# Editing a minibinder against a bacterial nitroreductase domain-containing protein

Target sequence: MLPEGSYLYDAKNHQLNLIVEGDYRGAVAGGQAFVKSAPVSLVLISNLSRFGDTKNAHTQLMGAMDAGIVSQNISIFCSAANLATVPRASMDNNQLKKVLKLKDTQVPMMNHPVGYFK

Starting binder sequence: MTLIEKIAVLAELLAEAGLAGDDASIQIRLVIEKDVDDPKESRIDDEDFKDEPMGYELNKRLREFFNG

The two are predicted to dock like this:
Amino acid sequence: MLPEGSYLYDAKNHQLNLIVEGDYRGAVAGGQAFVKSAPVSLVLISNLSRFGDTKNAHTQLMGAMDAGIVSQNISIFCSAANLATVPRASMDNNQLKKVLKLKDTQVPMMNHPVGYFK
Amino acid sequence: MTLIEKIAVLAELLAEAGLAGDDASIQIRLVIEKDVDDPKESRIDDEDFKDEPMGYELNKRLREFFNG
């Protein structure tokens, strides 16, 4: 049984790497309480430095567009796998940057709570 | 497959496609609840999705197509 916490999936080694143990679903939920009961949430982090200055609006727009593309692929995959999910942009970015140990150039853009249907 | 194993497949497919990964423009982090591998506890009520934008209806119809 995995401890509750924030993880990074390491595709090269086929493993989950624990970043911080604890219940951080509240930070993902923001103002929408149902997210606190999700078994897992996928948080999409833009590495904005790949586009340029992180304070530049165009840079943030490019990061958000890529997040939207990834988000739609998550939705299609989950639909095919009979998993419940919904794309969301609402979350507590400041808290997430702390608990996920994000660099100043990394920004939470979207999230997907995922689980089996009740 | 467990829920986490299915998500790992998704993460690896996105990485192979160049859409996500540690050094990609998008990195995916997982926030995991304690009982995620218990099938009875790894559920979500999709009634809570009704207030979300247009993607809710599309995903519902795609799911019916794929799994009907």

The site combines strand edges with hydrophobic surfaces. The 68-residue binder threads a strand between the target's Gly5–Tyr7 and Ser41–Ile45 segments, hydrogen bonding to both backbones. Its first helix lies against target Val40, Leu42, Phe77 and Leu83. A binder loop follows target Tyr116–Lys118, and the second and third helices reach target Phe34 and Ser79, respectively.

All structures and outcomes here are computed predictions, plausible but untested by experiment. Each variant edits the binder and is compared with the best design so far, initially the starting sequence.

## p.Asp46Glu

Q: Asp46, in the binder's second helix, rests against target Phe117. What does a longer acidic side chain do?

A: Predicted affinity is essentially unchanged, and the edit is not kept. Glutamate meets the same ring, so its extra methylene apparently adds little.

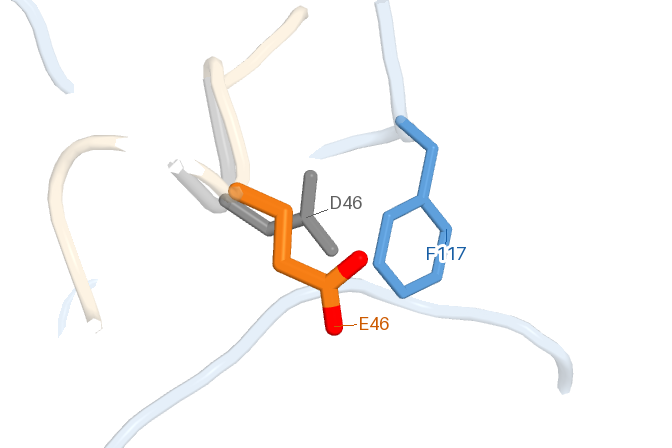
Close-up of p.Asp46Glu beside Phe117, with the old side chain gray, the new one orange and target residues blue. The close-ups each come from a single predicted structure, whose polar contacts are dashed; only those that persist from model to model count as bonds in the text.

## p.Ile7Lys

Q: Ile7, in the binder's first helix, packs against target Val40, Leu42 and Val114. How does lysine fare here?

A: It is predicted to weaken binding greatly and is discarded. Lysine finds no steady partner, and binder Leu3 loses target Pro39, Val40 and Leu83. Burying a charge among these hydrocarbon side chains is probably too costly, and new contacts elsewhere do not compensate.

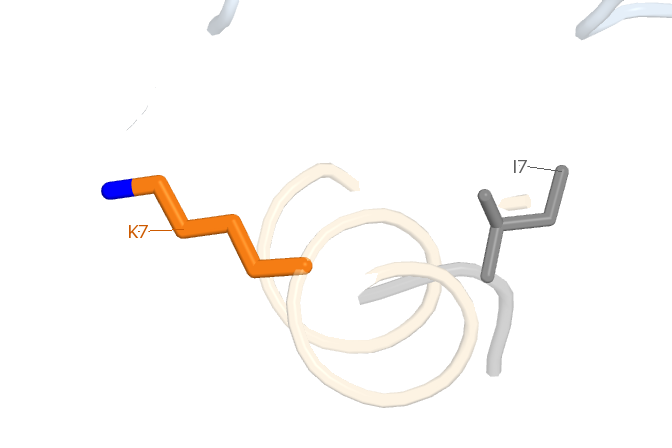
Close-up of p.Ile7Lys, with the old binder laid onto the new pose and no target residue near enough to draw.

## p.Arg29Tyr

Q: On the binder's strand, Arg29 touches target Leu8 and Leu100, hydrogen bonds to the Leu100 backbone and pairs with Val43. What happens with tyrosine?

A: Predicted affinity increases, making this the best design so far. Tyrosine keeps the pairing and both leucine contacts, adds target Ile19, Ile45 and Leu102, and trades the Leu100 hydrogen bond for one to Gln106. An aromatic ring likely fills this hydrophobic pocket better than a flexible, charged chain.

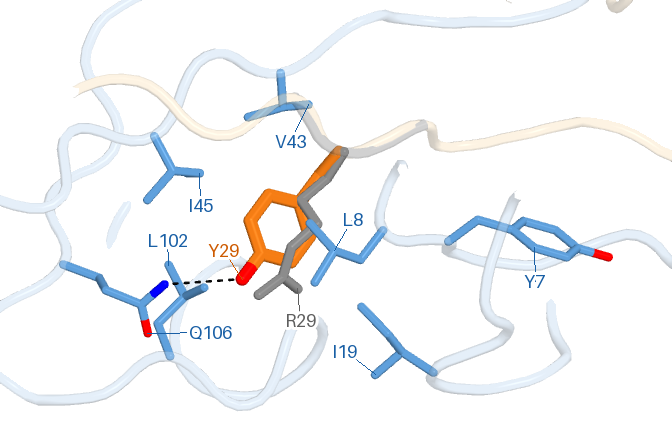
Close-up of p.Arg29Tyr with target Tyr7, Leu8, Ile19, Val43, Ile45, Leu102 and Gln106.

## p.Ile32Val

Q: Ile32 ends the binder's strand, pairing with target Gly5 and touching Tyr7 and Val40. Does removing one carbon matter?

A: Predicted binding hardly moves, so isoleucine stays. Valine preserves the Gly5 and Tyr7 contacts and touches target Leu2 instead of Val40, apparently an even exchange.

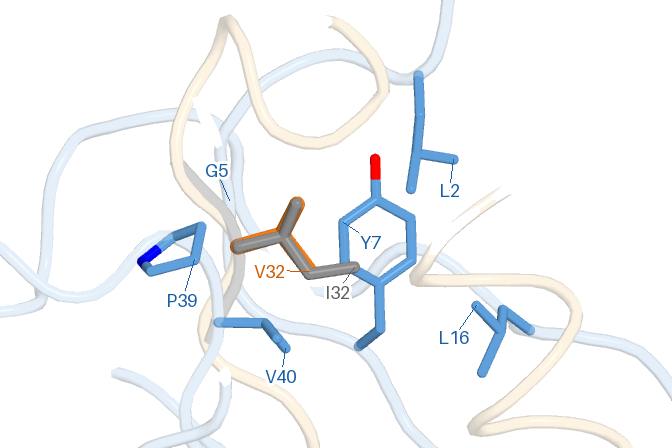
Close-up of p.Ile32Val with target Leu2, Gly5, Tyr7 and Val40.

## p.Asp51Glu

Q: Asp51, in the binder's second helix, only grazes target Gln32. What follows from lengthening it to glutamate?

A: The edit is predicted to stabilize the complex and joins Tyr29 in the best design so far. Glutamate hydrogen bonds to target Gln32 and lies against Phe34. The added methylene probably brings these partners within reach without changing the charge.

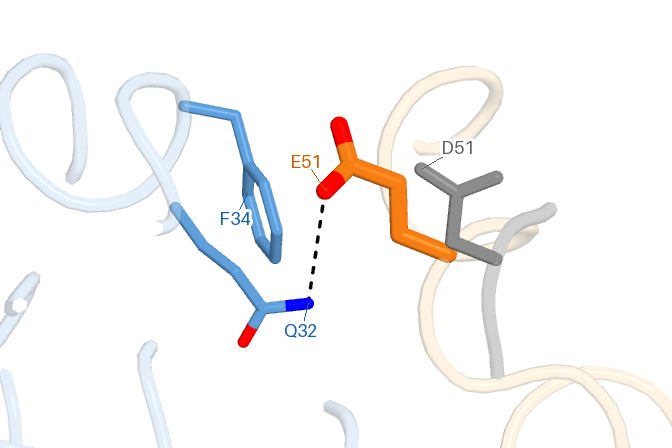
Close-up of p.Asp51Glu with target Gln32 and Phe34.

## p.Gln27Lys

Q: Binder Gln27 pairs with the backbone of target Ile45 and hydrogen bonds to Gln106. What does lysine do at this strand position?

A: Predicted affinity stays level, and glutamine is retained. Lysine keeps the pairing, gives up Gln106 and leans on target Leu8 and Asn47, while binder Asp22 gains contacts with target Ala11 and Lys12. Gains and losses may simply cancel.

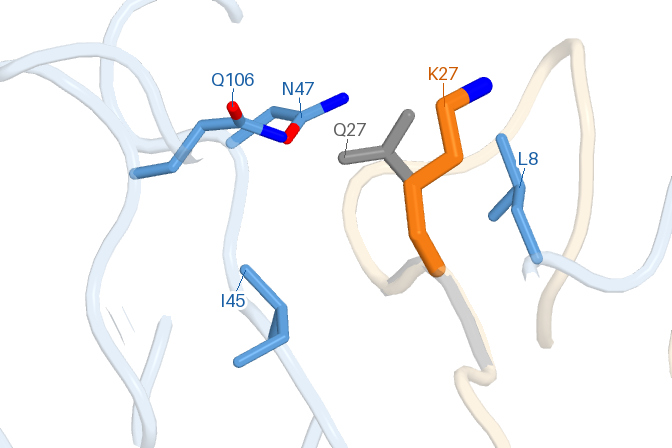
Close-up of p.Gln27Lys with target Leu8, Ile45, Asn47 and Gln106.

## p.Ile4Ala

Q: Ile4, early in the binder's first helix, contacts target Leu2 and Val40. What is the effect of alanine?

A: Predicted affinity decreases, and the edit is dropped. Alanine holds no lasting contact with the target. Although it favors helices, its methyl group is probably too short to cover this hydrophobic surface.

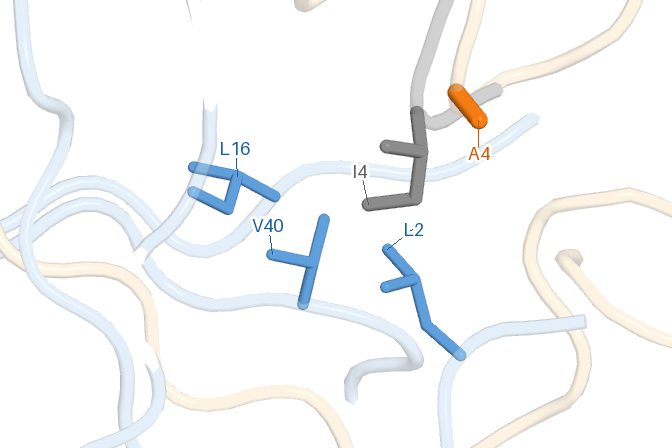
Close-up of p.Ile4Ala with target Leu2, Leu16 and Val40.

## p.Leu58Asp

Q: Leu58, in the binder's third helix, makes only glancing contact with target Gln72. How does the complex respond to aspartate?

A: This is predicted to destabilize the complex, so leucine remains. Aspartate has no steady target partner, and binder Asn59 and Arg63 lose their contacts with target Ser79. A short, charged residue with weaker helical preference may unsettle the helix that presents them.

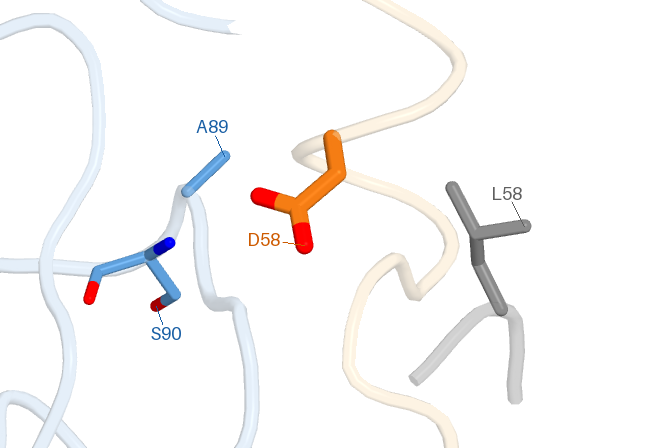
Close-up of p.Leu58Asp with target Ala89 and Ser90, the old binder laid onto the new pose.

## p.Ala15Tyr

Q: Ala15, in the binder's first helix, brushes target Tyr9 and Ala11. What does a large ring change?

A: There is no clear shift in predicted affinity, and alanine stays. Tyrosine settles against target Ala11 and Lys12, but other contacts come and go, including a loss between binder Leu30 and target Leu42. There seems to be room for bulk without a net benefit.

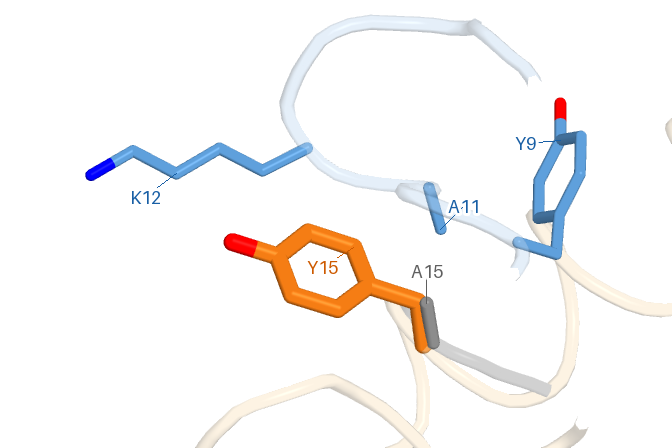
Close-up of p.Ala15Tyr with target Tyr9, Ala11 and Lys12.

## p.Tyr29Phe

Q: Binder Tyr29 sits among target Leu8, Ile19, Ile45, Leu100 and Leu102 and hydrogen bonds to Gln106. What happens without its hydroxyl?

A: The complex is predicted to be about as stable, so tyrosine is carried forward. Phenylalanine loses the Gln106 bond but keeps the pocket contacts and the pairing with target Val43. This suggests that the ring accounts for most of the advantage over arginine.

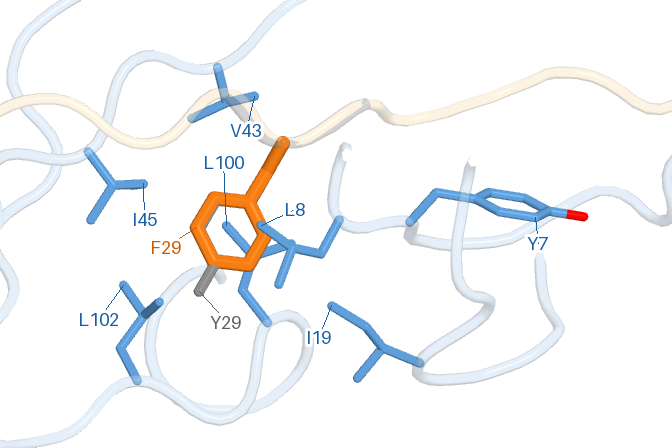
Close-up of p.Tyr29Phe with target Leu8, Ile19, Ile45, Leu100 and Leu102.

## p.Ser42Tyr

Q: Ser42, in a binder loop, touches target Pro39 and forms a backbone hydrogen bond with Tyr116. How does tyrosine compare?

A: It is predicted to weaken binding and is set aside. The Pro39 contact survives, but the backbone bond disappears, as does the hydrogen bond from binder Lys6 to target Tyr116. The bulky ring may shift the loop out of position.

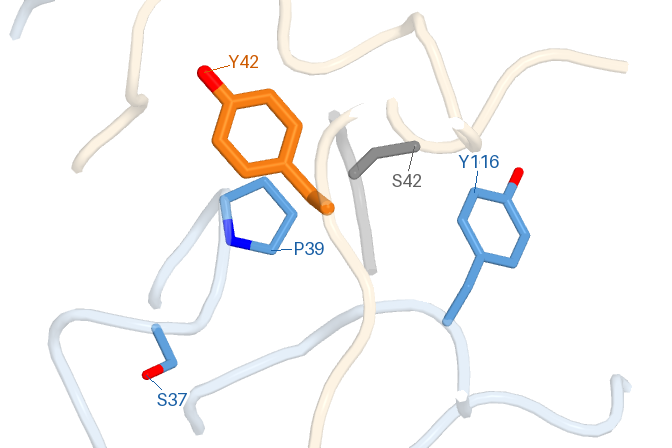
Close-up of p.Ser42Tyr with target Ser37, Pro39 and Tyr116.

## p.Phe66Leu

Q: Phe66, in the binder's third helix, covers target Ile76, Ser79 and Ala80. What comes of substituting leucine?

A: Predicted affinity holds steady, and the edit is not adopted. Leucine reaches Ser79 and Ala80 but not Ile76, so a smaller hydrophobic group seems sufficient here.

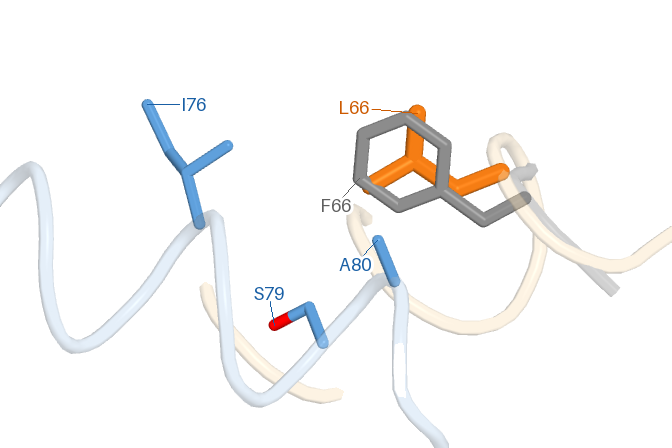
Close-up of p.Phe66Leu with target Ile76, Ser79 and Ala80.

## p.Leu62Ile

Q: Leu62, in the same binder helix, skims target Gln72, Ile76 and Ser79. Does moving its branch point matter?

A: Binding is predicted to be much the same, leaving the best design so far unchanged. Isoleucine sits more firmly on target Ile76, Ser79 and Ala80. Losses elsewhere, including the hydrogen bond from binder Glu51 to target Gln32, may offset that gain.

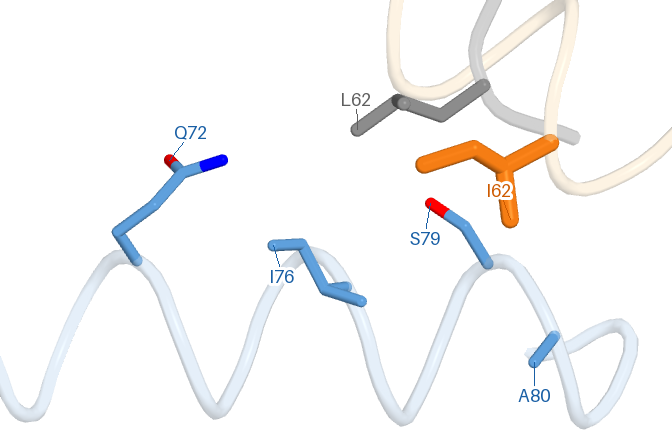
Close-up of p.Leu62Ile with target Gln72, Ile76, Ser79 and Ala80.

## p.Tyr56Val

Q: Tyr56, also in the binder's third helix, has only a fleeting contact with target Val86. What does valine do?

A: Predicted affinity decreases, and tyrosine is kept. Valine grazes Val86 just as lightly, so the contacts do not explain the result. A smaller, β-branched residue might support the binder's own helix less well.

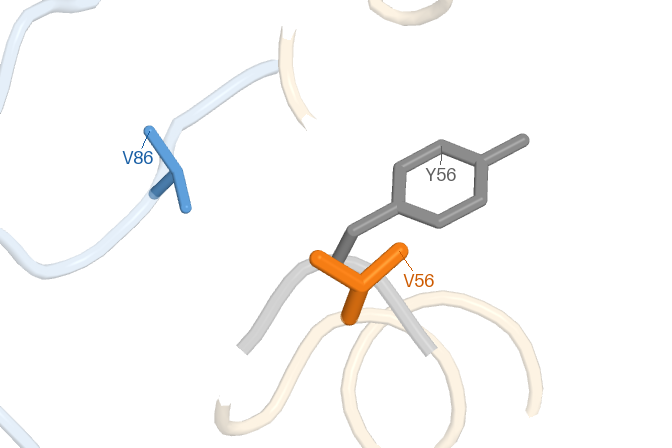
Close-up of p.Tyr56Val with target Val86.

## p.Leu3Tyr

Q: Leu3, at the start of the binder's first helix, nestles among target Pro39, Val40, Leu83 and Tyr116. How does tyrosine fare?

A: The edit is predicted to destabilize the complex severely and is rejected. Tyrosine keeps those neighbors and adds target Val114 and a backbone hydrogen bond to Tyr116. However, binder Lys6 loses its bond to target Tyr116, and binder Ile7 loses target Val40. The ring may crowd the pocket and displace the helix, though the contacts only partly explain so large an effect.

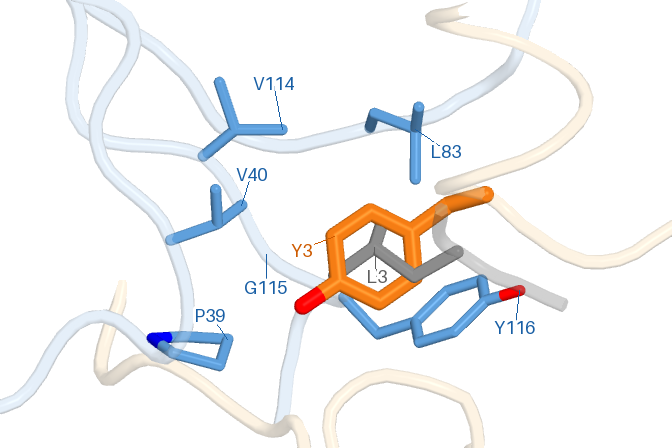
Close-up of p.Leu3Tyr with target Pro39, Val40, Leu83, Val114, Gly115 and Tyr116.

## p.Glu33Lys

Q: Just past the binder's strand, Glu33 touches target Arg25 and Pro39 and bonds to the Pro39 backbone. What does reversing its charge do?

A: Lysine is predicted to strengthen binding, giving a new best design so far. Its own contacts are unchanged, while binder Met1 gains a backbone hydrogen bond to target Tyr116 and binder Ser42 shifts its packing from target Pro39 to Tyr116. These small adjustments may help, but they offer no clear explanation, especially with a positive arginine beside the lysine.

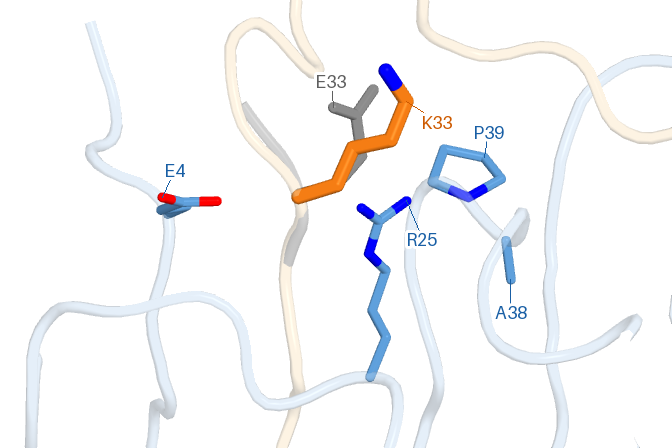
Close-up of p.Glu33Lys with target Glu4, Arg25, Ala38 and Pro39.

## p.Ile32Leu

Q: Binder Ile32 now pairs with target Gly5 and rests on Tyr7. What changes with leucine?

A: Predicted affinity remains about the same, and isoleucine stays. Leucine keeps both contacts and adds target Leu2 and Val40, while binder Ile4 loses that same valine. Together with the valine variant, this suggests that the exact aliphatic shape matters little here.

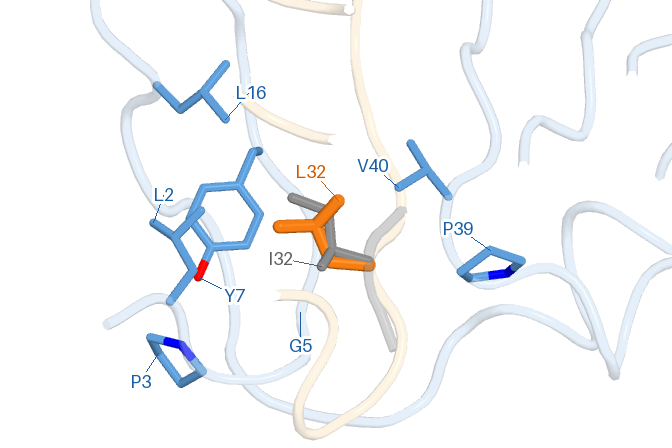
Close-up of p.Ile32Leu with target Leu2, Gly5, Tyr7 and Val40.

## The overall best design

The best design carries p.Arg29Tyr + p.Asp51Glu + p.Glu33Lys. Its predicted affinity is far higher than that of the starting binder, and its interface is modelled with confidence.

Final binder sequence: MTLIEKIAVLAELLAEAGLAGDDASIQIYLVIKKDVDDPKESRIDDEDFKEEPMGYELNKRLREFFNG

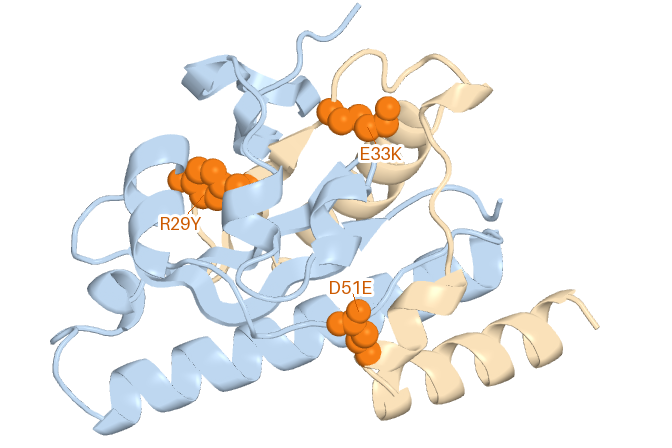
The whole final complex, with the target pale blue, the binder pale orange and side chains that differ from the start as orange spheres.

## What this target wants from a binder

The predictions favor a binder strand paired with target strands on both sides, with an aromatic ring at binder position 29 filling the pocket of target Leu8, Ile19, Ile45, Leu100 and Leu102. Tyrosine and phenylalanine serve about equally. Binder position 32 accepts isoleucine, valine or leucine.

In the binder's first helix, they favor well-fitted aliphatic residues around target Val40: leucine at 3 and isoleucine at 4 and 7. Elsewhere on the binder, they prefer glutamate at 51, long enough to reach target Gln32 and Phe34, lysine at 33 for uncertain reasons, and a small serine at 42 beside target Tyr116. Binder positions 15, 27, 46, 62 and 66 tolerate the replacements tried.

The largest predicted penalties come from lysine at binder position 7 and tyrosine at 3, so charge and extra bulk, respectively, look best avoided there. The predictions also disfavor alanine at 4, tyrosine at 42, valine at 56 and aspartate at 58. The results at 56 and 58 suggest that even residues with little target contact can matter, perhaps by supporting the binder's shape.